The target is the MalT-like TPR region domain-containing protein from a Verrucomicrobiota bacterium.

Target sequence: MSLDAEGIPWIEQGTINVRATGAILALTYYLGLKAEALHMAGRTSEALEAIKVAEALAERSEERWWCAELGRLRAVFLAALGAEETQIEDSFCEAISTAREQKSVSLEKRAEETYAEYRRKKTDRSGGRGFRLPL

Starting minibinder sequence: SEEEKLKELNKELTEKYGKFAEEAKEKGMSKEEIFEKGDKLFEEAKEKYGDNEYVHYFAIANILRVAKRAGLSEEDLKEMAEKFFEKI

All structures and binding effects described here are computed predictions, and none has been measured.

The first mutant combines K25M and F85T, and is expected to hurt binding. Binder position 25, in helix 1, makes no lasting contact as either lysine or methionine. Phe85, in helix 4, lies against the target's Ala37, Leu38 and Ala41, whereas threonine only grazes that patch. The binder shifts, and its Glu74 loses a salt bridge to target Arg132. The loss of a large hydrophobic side chain is the likelier cause, and the starting design remains the parent sequence.

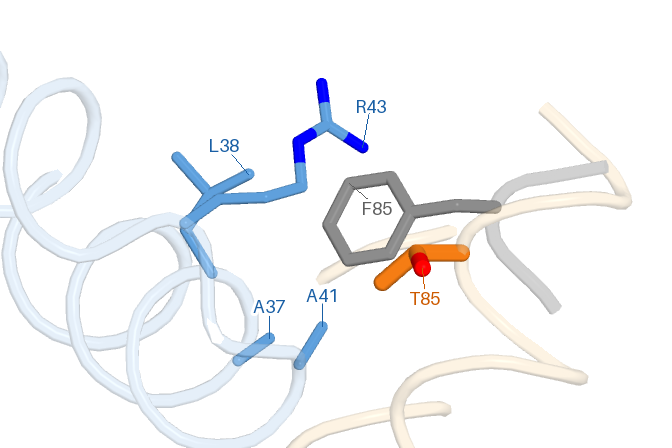
F85T beside target Ala37, Leu38, Ala41 and Arg43, with the old side chain in gray, the new one in orange and target residues in blue. These views use one predicted model apiece and draw its polar contacts as dashes; a bond that most other predictions lack is treated as absent in the text.

K25F, N62F and E82K together are also expected to hurt. In binder helix 3, Asn62 rests against target Trp10, but the phenylalanine replacing it finds no stable partner. Position 25 still makes no contact, and position 82 only brushes target Ala41 with either side chain. The shifted binder gains a salt bridge from its Glu53 to target Lys34, apparently too little to compensate, and the mutations are dropped.

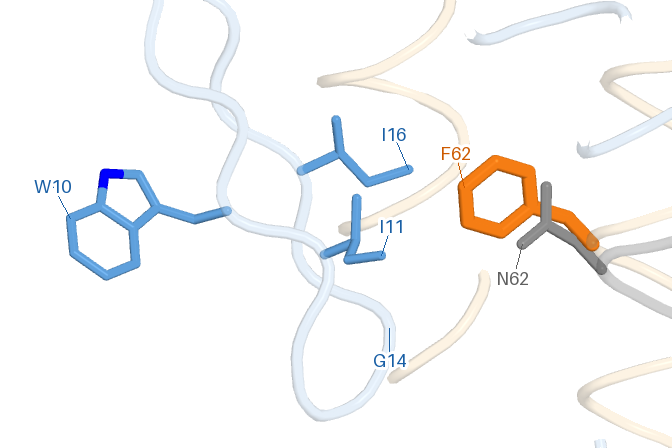
N62F with target Trp10, Ile11, Gly14 and Ile16.

The mutant carrying K7M, Y54M and E82K is expected to help. Met7 in helix 1 lightly touches target Ile11, where lysine had no regular contact. Met54 in helix 3 takes over the tyrosine's packing against target Tyr30, and Lys82 stays at the edge of target Ala41. The pose shifts, and binder Glu53 again pairs with target Lys34. Since that bridge and E82K also occur in the previous mutant, the flexible, nonpolar methionines may matter, although neither is tested alone. All three mutations enter the parent sequence.

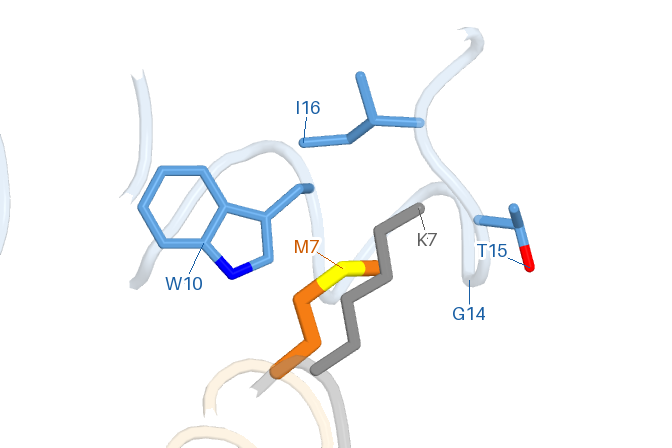
K7M near target Trp10, Gly14, Thr15 and Ile16, with the old binder laid onto the new pose.

Changing helix 4 with E74D, L77M and K78M is expected to hurt greatly. In the parent sequence, Glu74 pairs with target Arg132, Leu77 lies against target Met40, and Lys78 meets target Ala41. The binder moves, and none of the replacements holds a contact. Aspartate keeps the charge of glutamate but is one methylene shorter, which may put the arginine out of reach. Its share of the damage cannot be separated from that of the methionines, and none is kept.

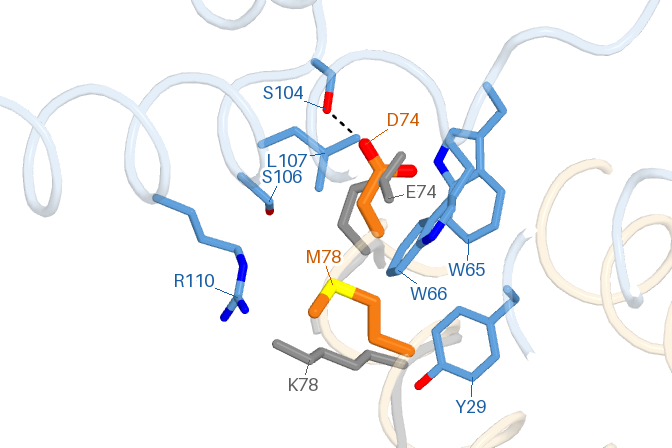
K78M and E74D, with the old binder laid onto the new pose and target residues including Tyr29, Trp65, Trp66 and Arg110.

L6E, I60T and N62M are expected to hurt severely, and are discarded. The mutant cannot be placed reliably on the target, so only the old contacts offer clues. Binder Leu6, in helix 1, sits on target Ala26, while Ile60 and Asn62 in helix 3 skim target Ala37 and Leu33, respectively. Putting a charge against a nonpolar alanine is plausibly costly, though either helix 3 mutation could contribute.

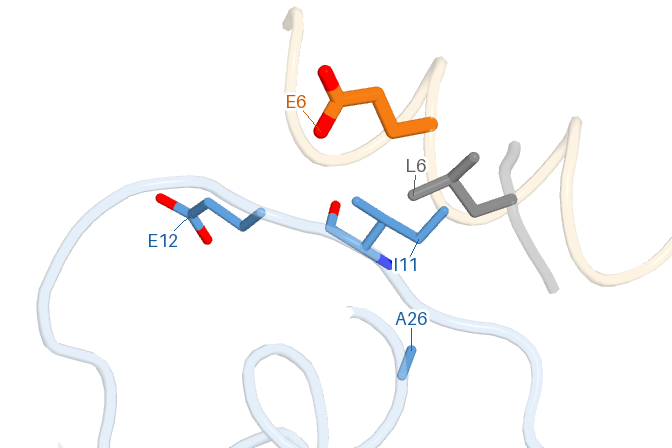
L6E with target Ile11, Glu12 and Ala26.

On its own, E3M is expected to make little difference. Glu3, near the start of binder helix 1, touches target Gly22 and Ala23, and methionine touches Gly22 and Leu25 in a shifted pose. One small contact seems to be traded for an equivalent one, and the parent sequence keeps Glu3.

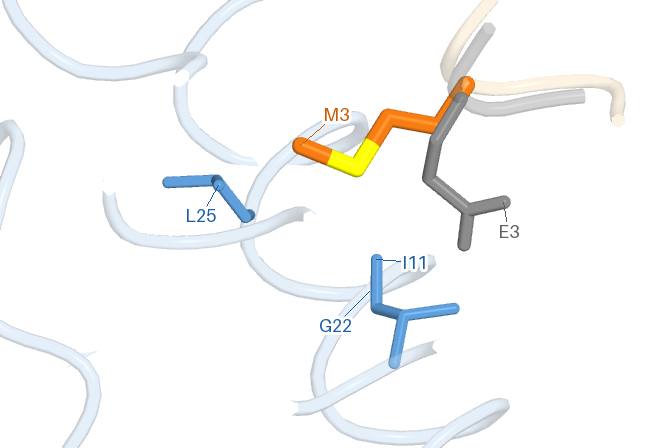
E3M beside target Ile11, Gly22 and Leu25, with the old binder superimposed on the new pose.

The single mutation N10I is expected to help. Asn10 in binder helix 1 lies against target Ile8 and Ile11, whose side chains offer its amide no hydrogen bonds. Isoleucine instead settles against target Ala26 and Tyr29, and its branched hydrocarbon probably suits these largely nonpolar surroundings better. Elsewhere, binder Tyr57 reaches target Leu38 and binder Ala81 reaches target Met40, while binder Phe58 leaves target Tyr30. The gain can be assigned to this one mutation, and Ile10 joins the parent sequence.

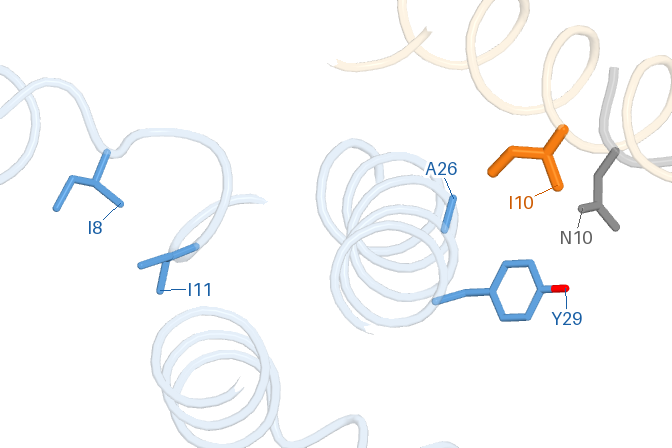
N10I among target Ile8, Ile11, Ala26 and Tyr29.

A mutant with S1E, E3K and I60D is expected to hurt substantially. The binder adopts a different pose, in which Lys3 has left target Ala23 to touch target Thr21 and form a salt bridge with target Glu63. Position 1, at the binder's tip, makes no contact either way, and Asp60 loses the isoleucine's light touch on target Ala37. A charge at position 60 may disfavor the original arrangement, but this is not isolated. A new salt bridge is no assurance of a better interface, and the parent sequence stands.

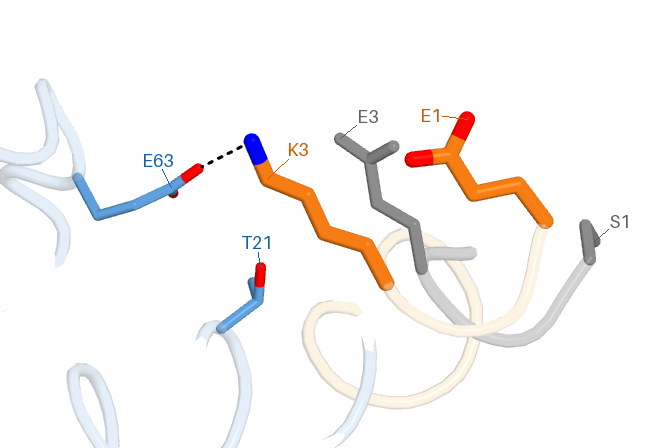
E3K and S1E with target Thr21 and Glu63, the old binder laid onto the new pose.

A81K alone is expected to hurt greatly. Ala81 in binder helix 4 fits against target Met40 and Ala41, whereas lysine pairs with target Glu36 in a different binding pose. The likely explanation is that the helices approach too closely here to admit a long, charged side chain. Alanine is retained.

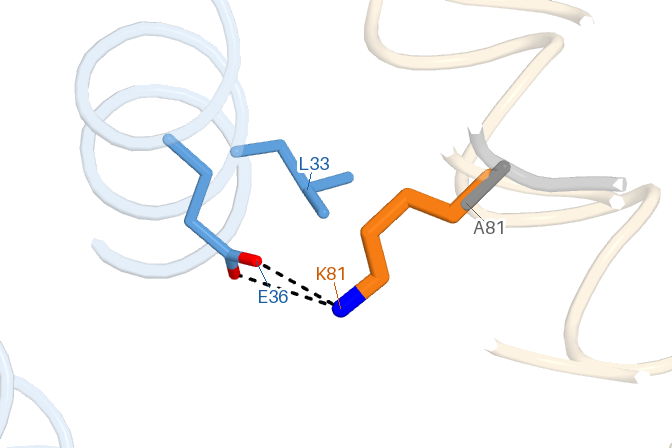
A81K near target Leu33 and Glu36, with the old binder overlaid on the new pose.

Together, L64F, E74D and K78R are expected to hurt badly. Binder Leu64 in helix 3 touches target Ala37 and Met40. Phenylalanine keeps only Met40, although binder Ile60 picks up Ala37. Asp74 again fails to pair with target Arg132, and Arg78 now presses its own positive charge close to that residue. Exchanging an attraction for a repulsion could account for much of the loss, and the mutant is set aside.

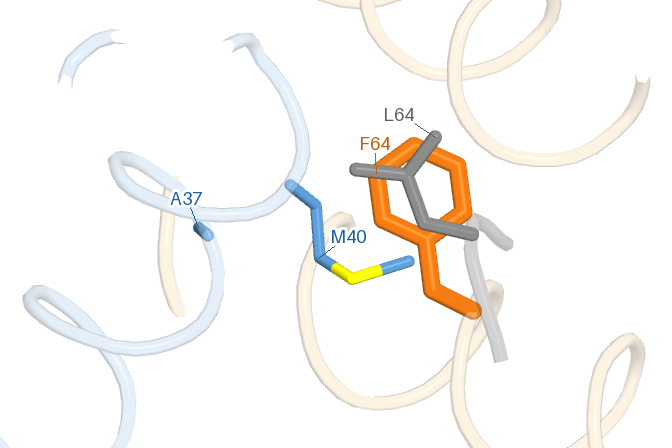
L64F with target Ala37 and Met40.

The pair F58L and K78Q is expected to help. In binder helix 3, Leu58 lies against target Tyr30, where phenylalanine touched Tyr29 and Leu33. In helix 4, Gln78 meets target Met40 and Arg132 in place of the lysine's Ala41, and a neutral amide may be a better neighbor for the arginine than a positive charge. Binder Leu6, Ile10 and Arg65 also gain contacts with target Leu27, Trp10 and Leu3, respectively, while binder Leu64 loses target Ala37. Neither mutation can be credited alone, and both pass into the parent sequence.

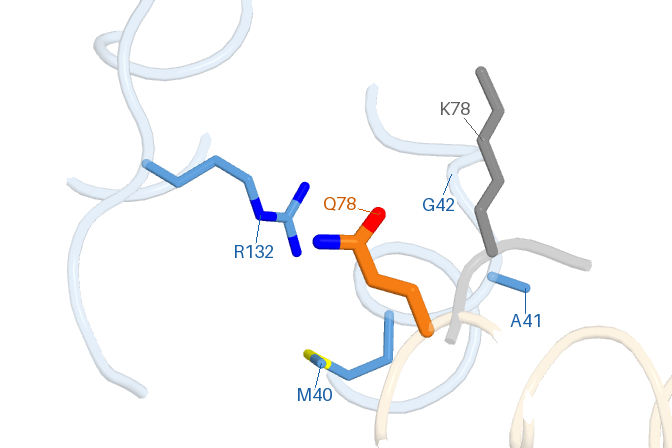
K78Q beside target Met40, Ala41, Gly42 and Arg132.

Little change in binding is expected from T14M. Thr14 in binder helix 1 touches target Asp4, while the longer methionine spreads across target Ala5, Ile8, Ile11 and Tyr29. The contacts do not explain why this added nonpolar packing brings no benefit. Threonine stays.

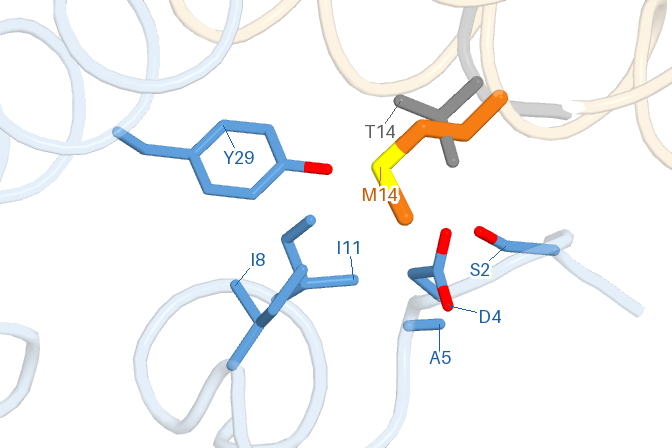
T14M among target Asp4, Ala5, Ile8, Ile11 and Tyr29.

E86K is expected to be about neutral. Position 86, near the end of binder helix 4, has no persistent contact with the target as either glutamate or lysine, which probably explains why reversing its charge matters so little. The mutation is not adopted.

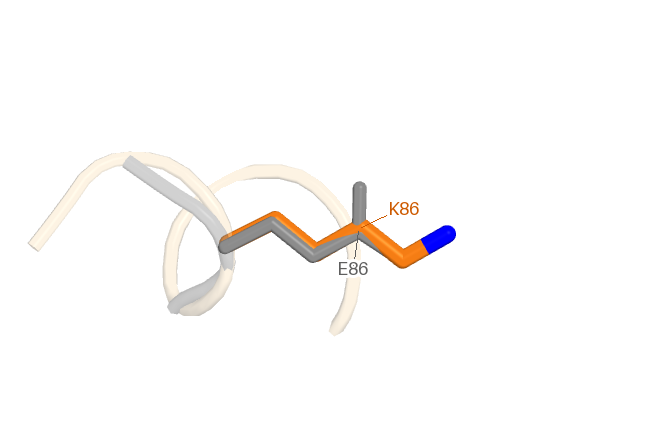
E86K, with no target residue near enough to be drawn.

With K68R, predicted binding stays much the same. Lys68 in binder helix 3 donates a hydrogen bond to the backbone of target Leu135, and arginine rests against that residue instead. With the positive charge and the contact preserved, this particular hydrogen bond appears dispensable. The parent sequence keeps lysine.

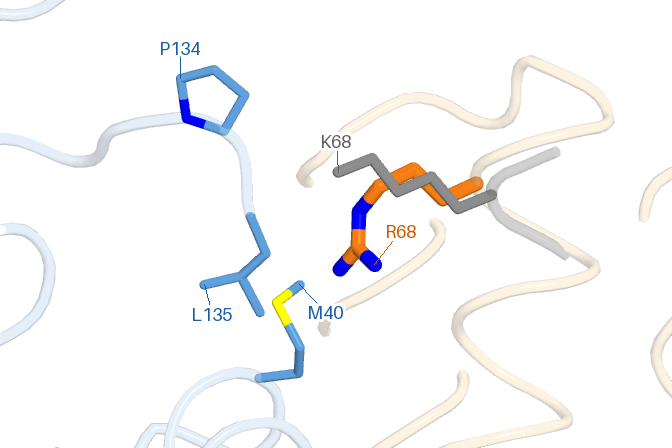
K68R near target Met40, Pro134 and Leu135.

Combining T14M, V55T and H56N is expected neither to help nor to hurt. Met14 trades target Asp4 for Ile8, and binder positions 55 and 56 in helix 3 remain out of contact. Binder Leu58 gains target Leu33, while Glu74 and Gln78 both let go of target Arg132. The Glu74 salt bridge can thus be lost without an evident net cost, which cautions against blaming it alone for the mutants containing E74D. None of these mutations is carried forward.

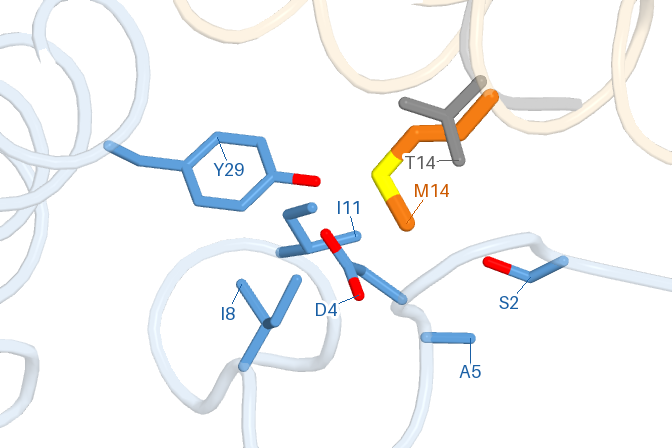
T14M in the triple mutant, with target Asp4, Ala5, Ile8, Ile11 and Tyr29.

Y57R and R65I, both in helix 3, are expected to hurt severely. In the parent sequence, Tyr57 lies across target Tyr30, Lys34 and Leu38. Binder Arg65 touches target Leu3, hydrogen bonds to Tyr29 and forms a salt bridge with Glu36, despite the like charge of target Arg110 nearby. No dependable pose emerges for the mutant. Isoleucine cannot make those polar interactions, and arginine at 57 would put a positive charge beside target Lys34, so either mutation could be responsible. Both are rejected.

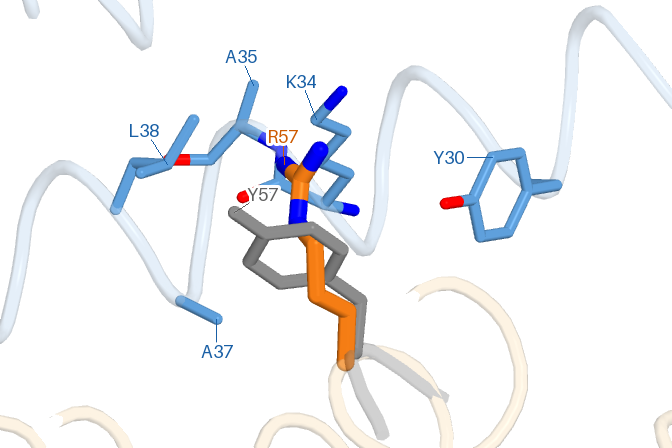
Y57R with target Tyr30, Lys34, Ala37 and Leu38, the mutant laid onto the earlier design's pose.

The mutant with L58F, K68R and F85M is expected to bind about as well as the parent sequence, which is retained. Phe58 returns from target Tyr30 to Tyr29 and Leu33, and Arg68 again replaces a hydrogen bond with packing on target Leu135. Met85 covers target Ala37, Leu38 and Ala41 just as phenylalanine does, suggesting that this patch needs nonpolar bulk more than an aromatic ring. The tolerated reversal at 58 also hints that K78Q matters more than F58L, though the accompanying mutations leave this uncertain.

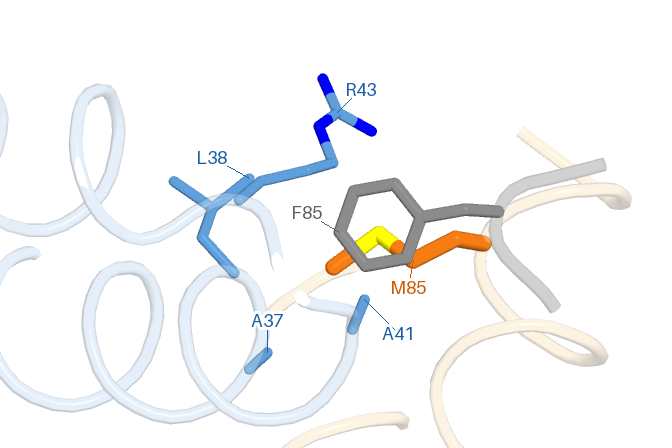
F85M beside target Ala37, Leu38, Ala41 and Arg43.

M54D, V66S and K82D are expected to hurt greatly, and are not kept. Asp54 hydrogen bonds to target Tyr30, replacing the methionine's packing. Ser66 in helix 3 loses the valine's contact with target Leu3, as does neighboring binder Arg65, and Asp82 only grazes target Ala41, where lysine sat firmly. Each mutation exchanges hydrocarbon surface for a short polar group, and the new hydrogen bond probably cannot repay the combined loss.

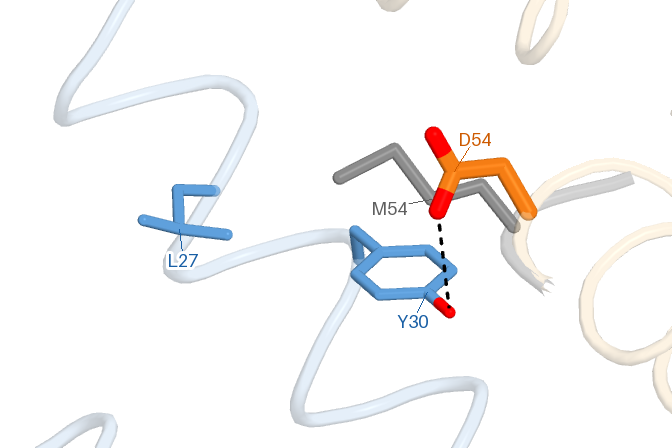
M54D with target Leu27 and Tyr30.

The best design overall carries K7M, N10I, Y54M, F58L, K78Q and E82K. It is predicted to bind far better than the starting design, and its interface is modelled with confidence.

Final sequence: SEEEKLMELIKELTEKYGKFAEEAKEKGMSKEEIFEKGDKLFEEAKEKYGDNEMVHYLAIANILRVAKRAGLSEEDLQEMAKKFFEKI

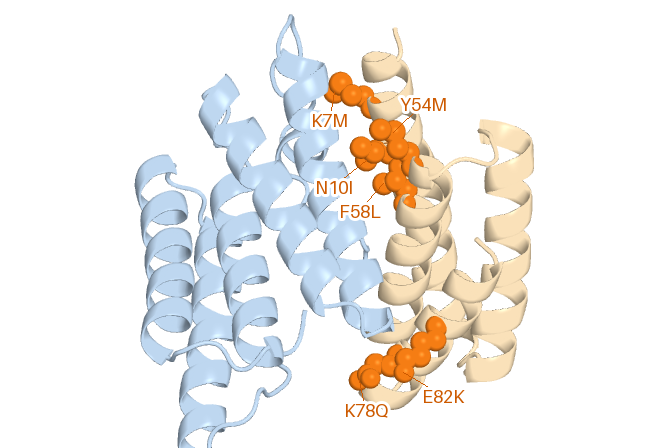
The whole final complex, with the target in pale blue, the binder in pale orange and side chains that differ from the start as orange spheres.

The predictions favor a binder that covers the target's helical surface with nonpolar side chains. In binder helix 1, Leu6, Met7 and Ile10 cover the region around target Trp10, Ala26 and Tyr29, with the clearest evidence for a hydrophobic residue at position 10. In helix 3, Met54, Tyr57 and Leu58 gather around target Tyr30, while Ala61, Leu64 and Val66 meet target Leu33, Met40 and Leu3, respectively. In helix 4, Leu77 lies on target Met40, position 81 is best left as a small alanine, and position 85 suits a large nonpolar residue such as phenylalanine or methionine.

Around this core, the favored design pairs binder Arg65 with target Glu36, binder Glu53 with target Lys34 and, less critically, binder Glu74 with target Arg132. It also places neutral Gln78 beside that arginine and the long Lys82 side chain on target Ala41. The substitutions tried at binder positions 14, 68 and 86 offer no predicted gain. Lysine at 81 is the clearest thing to avoid. The combined mutants also argue, less directly, against short polar or acidic residues at binder positions 6, 54, 60, 66 and 85, against arginine next to target Arg132, and against replacing binder Tyr57 and Arg65 together.